# Minibinder edits against a Rhodobacterales polyketide cyclase / dehydrase and lipid transport protein

Target sequence: MKFKVSEDIDAPVDVTWSRFTDFSHFESEVRGRGADLVRVGDWSEAGAGAKWRGSVPVRGKSRAISSEITRFEPHETCLVQSQIGGMACAYEMDFVALSPEVTRVSAVMDLSASSLSARLLLQTMKLARGKVLQRMQGVLARQGNAAEAAWRKIQRERQA

Starting binder: HPMLENAKERAEALVNSGEKDQDKAYKKMESILEDLDEIARTSKVSDEEYQTMLKVFELVVEMMGKVYPNFTAEQAIEDRNDQYSFLKKDVDN

All structures and outcomes here come from comparing computed predictions, and none is measured.

## Step 1: Tyr26→Lys and Glu34→Asp

If the binder takes on Tyr26→Lys and Glu34→Asp, its engagement with the target will likely be impaired. On binder helix 2, Tyr26 lies against target Arg59, Leu120, Leu121 and Thr124, while Glu34 forms salt bridges with target Lys61 and Arg63. The variant cannot be placed reliably, and neither edit can be blamed alone. The start remains the running best.

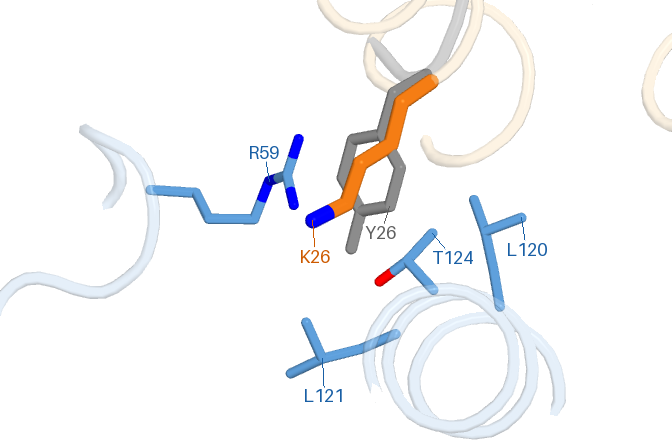
Tyr26→Lys laid onto the earlier pose, with the old side chain gray, the new one orange, and target Arg59, Leu120, Leu121 and Thr124 blue. Only one of the repeated predictions is pictured each time, with dashes for its possible hydrogen bonds; only those that persist from model to model count as bonds in the text.

## Step 2: Leu33→Ile

The Leu33→Ile variant is one to drop, with worse predicted binding. Binder Leu33, on helix 2, nestles against target Leu116, Ser117 and Leu120. Isoleucine is similarly hydrophobic but branches nearer the backbone, so shape may matter here, though the variant's pose is too uncertain to confirm it.

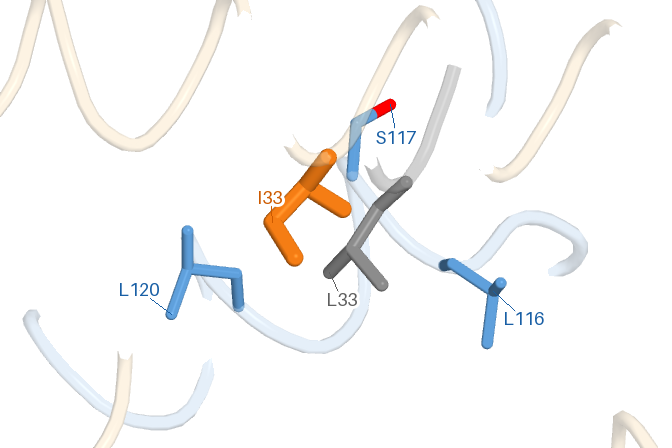
Leu33→Ile with target Leu116, Ser117 and Leu120.

## Step 3: Glu30→Lys and Phe86→Gln

Together, Glu30→Lys and Phe86→Gln make predicted binding worse, and no dependable pose emerges. Binder Glu30, on helix 2, pairs with target Arg63, which lysine could repel. Binder Phe86, on helix 4, covers target Ser114, Ser115 and Leu116, where glutamine offers less nonpolar surface. Either edit could be responsible.

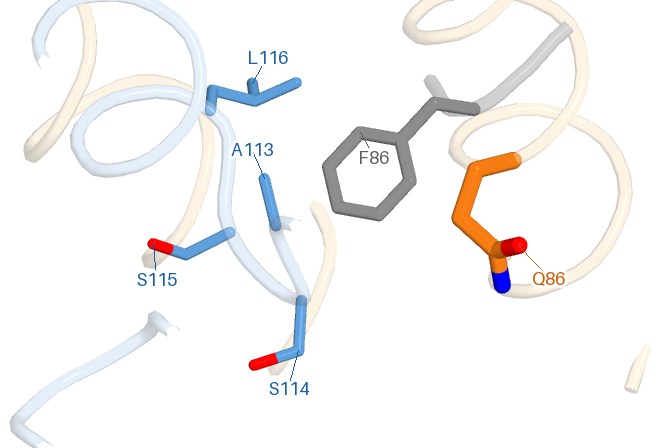
Phe86→Gln laid onto the earlier pose, with target Ala113, Ser114, Ser115 and Leu116.

## Step 4: Phe86→Ile

With Phe86→Ile, modelled binding rises sharply. Isoleucine keeps contact with target Ser115 and Leu116 and trades Ser114 for Arg119. Binder Asp79 exchanges its hydrogen bond to target Gln123 for a salt bridge with target Arg119, and binder Phe71 now reaches that glutamine. A compact hydrophobic side chain may let helix 4 settle better against the target. This variant becomes the running best.

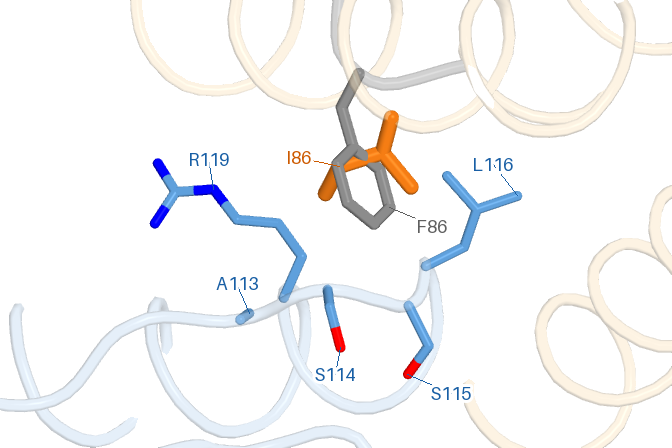
Phe86→Ile with target Ala113, Ser114, Ser115, Leu116 and Arg119.

## Step 5: Asp23→Gln and Phe71→His

With Asp23→Gln and Phe71→His, the predicted grip is far looser than before. Neutral Gln23, on binder helix 2, loses the salt bridge to target Arg59. In the binder's loop, His71 keeps target Leu127 but loses Gln123. The pose shifts, and binder Asn70 gives up its packing and hydrogen bond with target Leu127. The costs of the two edits cannot be separated.

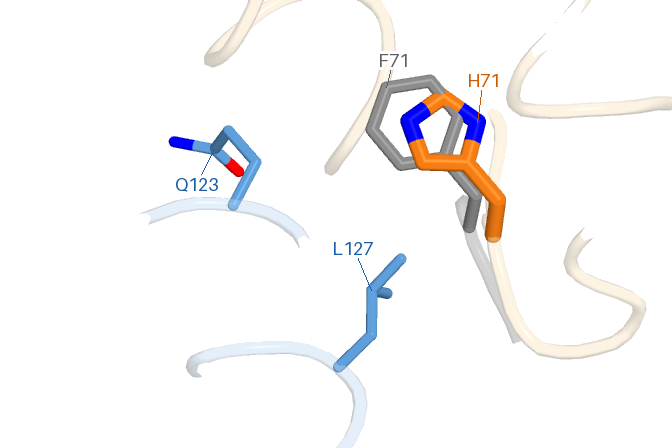
Phe71→His with target Gln123 and Leu127.

## Step 6: Phe57→Pro

As for Phe57→Pro, the binder ends up with far worse predicted binding. Binder Phe57 rests on target Leu116 from helix 3, and the variant has no trustworthy pose. Proline lacks the backbone hydrogen that helices use for bonding, so it probably disturbs the helix itself.

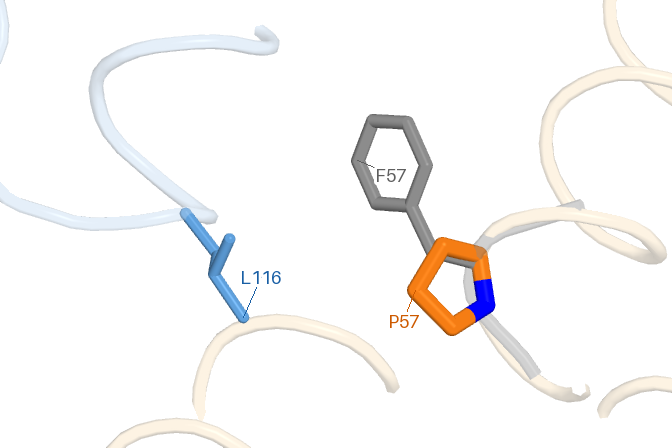
Phe57→Pro laid onto the earlier pose, with target Leu116.

## Step 7: Glu34→Lys and Leu87→Phe

If the binder takes on Glu34→Lys and Leu87→Phe, engagement is expected to be badly impaired. Binder Lys34 would face the like charges of target Lys61 and Arg63. Binder Leu87, on helix 4, only grazes target Leu116, and a ring there might crowd its neighbors. With the variant's placement unresolved, both explanations are tentative.

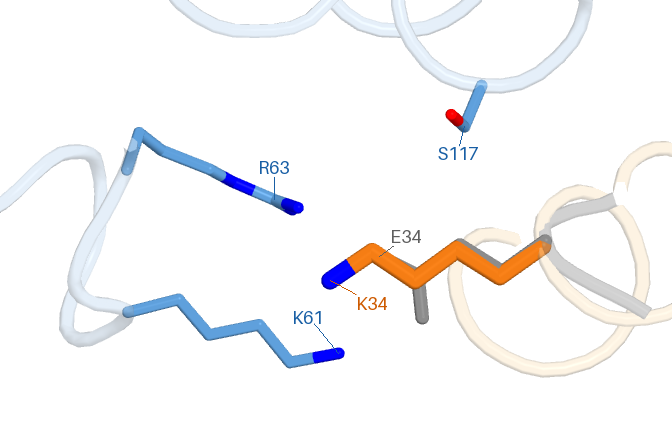
Glu34→Lys laid onto the earlier pose, with target Lys61, Arg63 and Ser117.

## Step 8: Met64→Val and Gln83→Leu

The variant with Met64→Val and Gln83→Leu is dropped, as it is predicted to bind far worse. Binder Met64 reaches from helix 3 to target Leu120 and Gln123, and binder Gln83, on helix 4, meets target Leu116. Valine may be too short, or leucine ill suited, but there is no reliable pose to judge from.

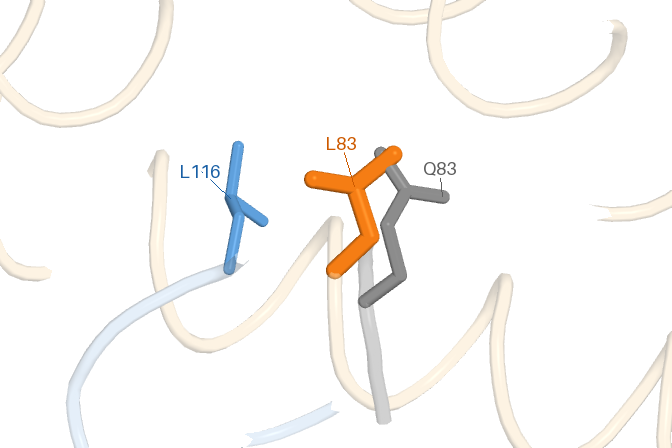
Gln83→Leu with target Leu116.

## Step 9: Tyr26→Asp and Asn70→Ile

Tyr26→Asp and Asn70→Ile make computed binding far worse and leave the pose uncertain. Aspartate lacks the broad ring of binder Tyr26, and isoleucine lacks the polar amide of binder Asn70, a loop residue that hydrogen-bonds to the backbone of target Leu127. Both losses may contribute.

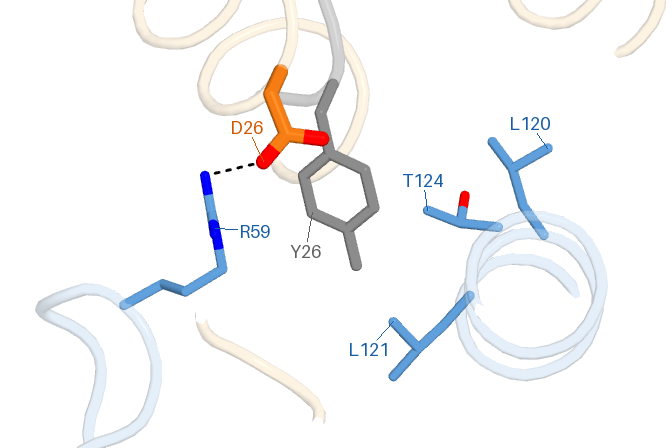
Tyr26→Asp with target Arg59, Leu120, Leu121 and Thr124.

## Step 10: Asp90→Gln

With Asp90→Gln, modelled binding rises. Binder Asp90, on helix 4, has no consistent target contact, whereas glutamine brushes target Ser114, Ser115 and Leu116. Longer reach or loss of the charge may help, though such light contacts hardly explain the gain. The edit joins Phe86→Ile in the running best.

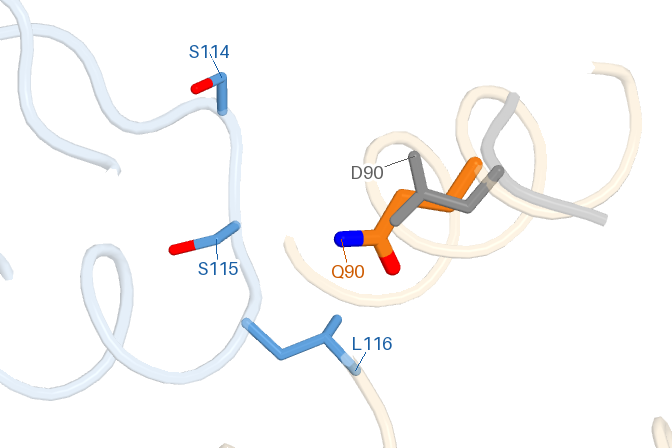
Asp90→Gln with target Ser114, Ser115 and Leu116.

## Step 11: Asp23→Glu and Tyr26→Gln

With Asp23→Glu and Tyr26→Gln, the predicted grip is looser. Binder Glu23 keeps its charge but loses the bridge to target Arg59. Binder Gln26 touches and hydrogen-bonds to target Thr124, abandoning Arg59, Leu120 and Leu121. Binder Glu30 swaps target Arg63 for Arg59 and meets Leu120, while binder Gln83 bonds to the backbone of target Leu116. These new contacts apparently fail to cover the losses.

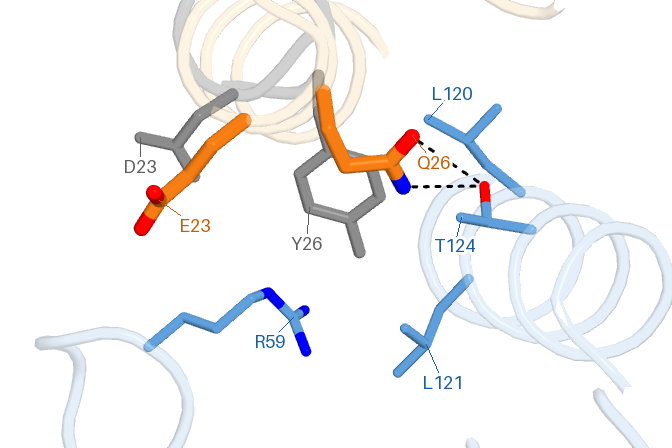
Tyr26→Gln and Asp23→Glu with target Arg59, Leu120, Leu121 and Thr124.

## Step 12: Glu34→Asp and Asp37→Thr

As for Glu34→Asp and Asp37→Thr, predicted binding ends up far worse. Binder Asp37, on helix 2, hydrogen-bonds to the backbone of target Leu116 and Ser117 and to the serine's side chain, whereas threonine merely skims Leu116. The shorter binder Asp34 bonds to target Ser117 in place of its salt bridges. The pose shifts, parting binder Asn70 from target Leu127 and binder Leu87 from target Leu116. Either edit could drive the loss.

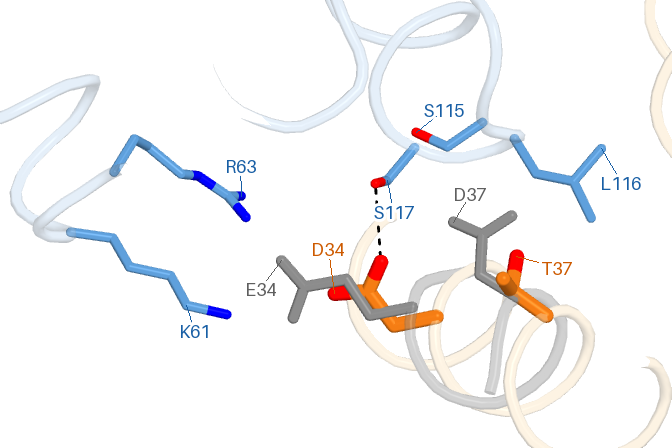
Asp37→Thr and Glu34→Asp with target Lys61, Arg63, Ser115, Leu116 and Ser117.

## Step 13: Tyr26→Asn

If the binder takes on Tyr26→Asn, engagement is expected to suffer. Asparagine makes only glancing contact with target Arg59, Leu120 and Thr124 and misses Leu121. Binder Glu34 gains packing against target Lys61, while binder Asn70 loses packing against target Leu127. This lone edit suggests that the ring's broad surface matters in itself.

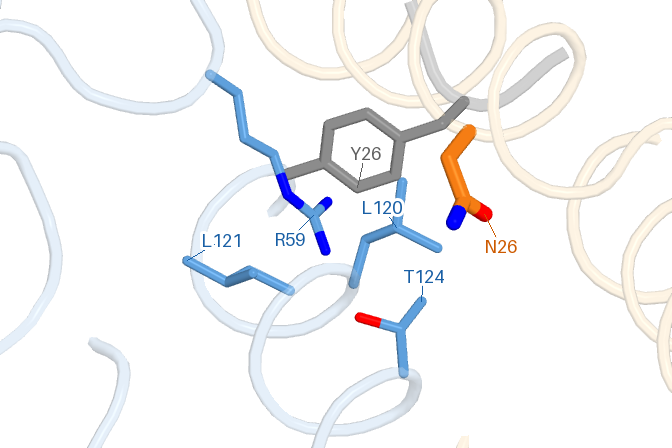
Tyr26→Asn with target Arg59, Leu120, Leu121 and Thr124.

## Step 14: Phe57→Ile and Asp82→Glu

The variant with Phe57→Ile and Asp82→Glu is a keeper, predicted to bind better. Binder Ile57 still meets target Leu116. On helix 4, binder Glu82 stays against target Arg119 but loses the salt bridge, and binder Gln83 gains a hydrogen bond to the backbone of target Leu116. That bond may help, but neither edit can be credited alone. Both enter the running best.

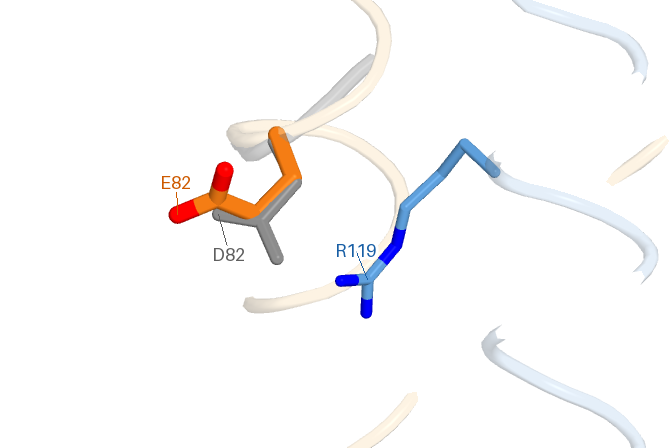
Asp82→Glu with target Arg119.

## Step 15: Asp37→His

Asp37→His makes computed binding far worse. Histidine still lies against target Ser115 and Leu116 and bonds to the leucine's backbone, but the hydrogen bonds to target Ser117 vanish. Aspartate probably caps the start of this target helix, where exposed backbone NH groups favor a small, negatively charged acceptor.

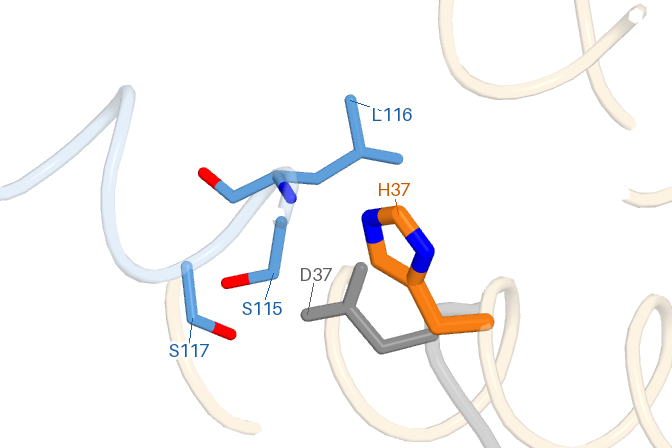
Asp37→His with target Ser115, Leu116 and Ser117.

## Step 16: Ile57→Val

With Ile57→Val, modelled binding holds about steady. The smaller valine only just reaches target Leu116, suggesting that close packing from this position is dispensable. The running best keeps Ile57.

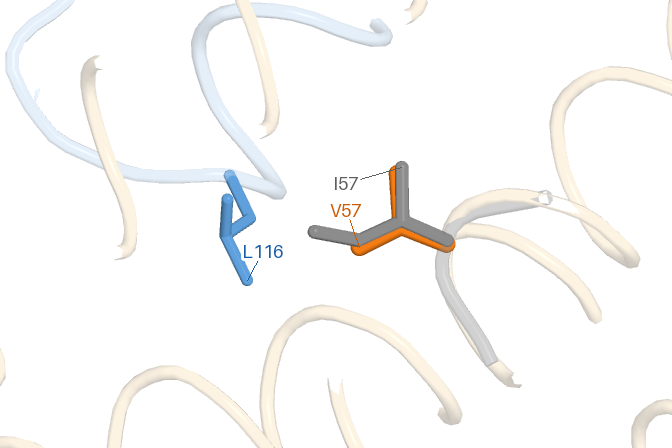
Ile57→Val with target Leu116.

## Step 17: Gln83→Tyr

The Gln83→Tyr variant's predicted grip is about as tight as before. Tyrosine still contacts target Leu116 and Arg119, but bonds to the backbone of target Leu120 instead of Leu116. Binder Ile57 also loses touch with target Leu116. The changes seem to balance, and the running best keeps Gln83.

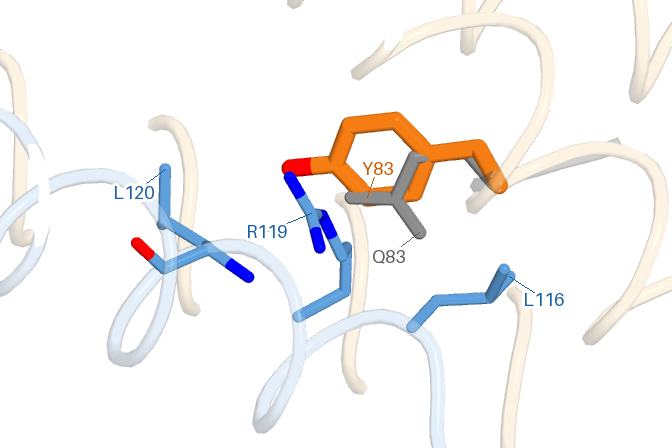
Gln83→Tyr with target Leu116, Arg119 and Leu120.

## Phe57→Ile, Asp82→Glu, Phe86→Ile and Asp90→Gln together

The overall best carries these four edits and is predicted to bind far better than the start, with a confidently modelled interface.

Final binder: HPMLENAKERAEALVNSGEKDQDKAYKKMESILEDLDEIARTSKVSDEEYQTMLKVIELVVEMMGKVYPNFTAEQAIEDRNEQYSILKKQVDN

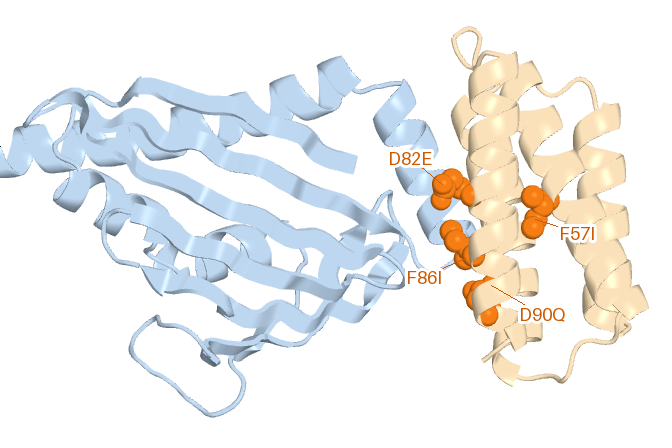
The final complex, with the target pale blue, the binder pale orange and side chains that differ from the start as orange spheres.

## What this target wants from a binder

The predictions favor hydrophobic cover for the target helix bearing Leu116, Leu120, Leu121 and Leu127. On the binder, that means a broad ring at 26, leucine rather than isoleucine at 33, and compact isoleucine at 86, with Met64, Tyr68 and Phe71 extending the surface. Position 57 accepts isoleucine or valine, 83 accepts glutamine or tyrosine, and 90 does better with glutamine than aspartate.

They also favor acids around this patch. Binder Asp37, bonded to the start of the target helix, has the clearest support. Binder Asp23, Glu30 and Glu34 pair with the target's basic cluster of Arg59, Lys61 and Arg63, though their importance is inferred only from paired edits. Binder Glu78 and Asp79 bridge to target Lys126 and Arg119, respectively.

The predictions argue against smaller polar residues at binder position 26, replacing Asp37, proline at 57 in helix 3 and, less certainly, lysine facing the target's basic cluster.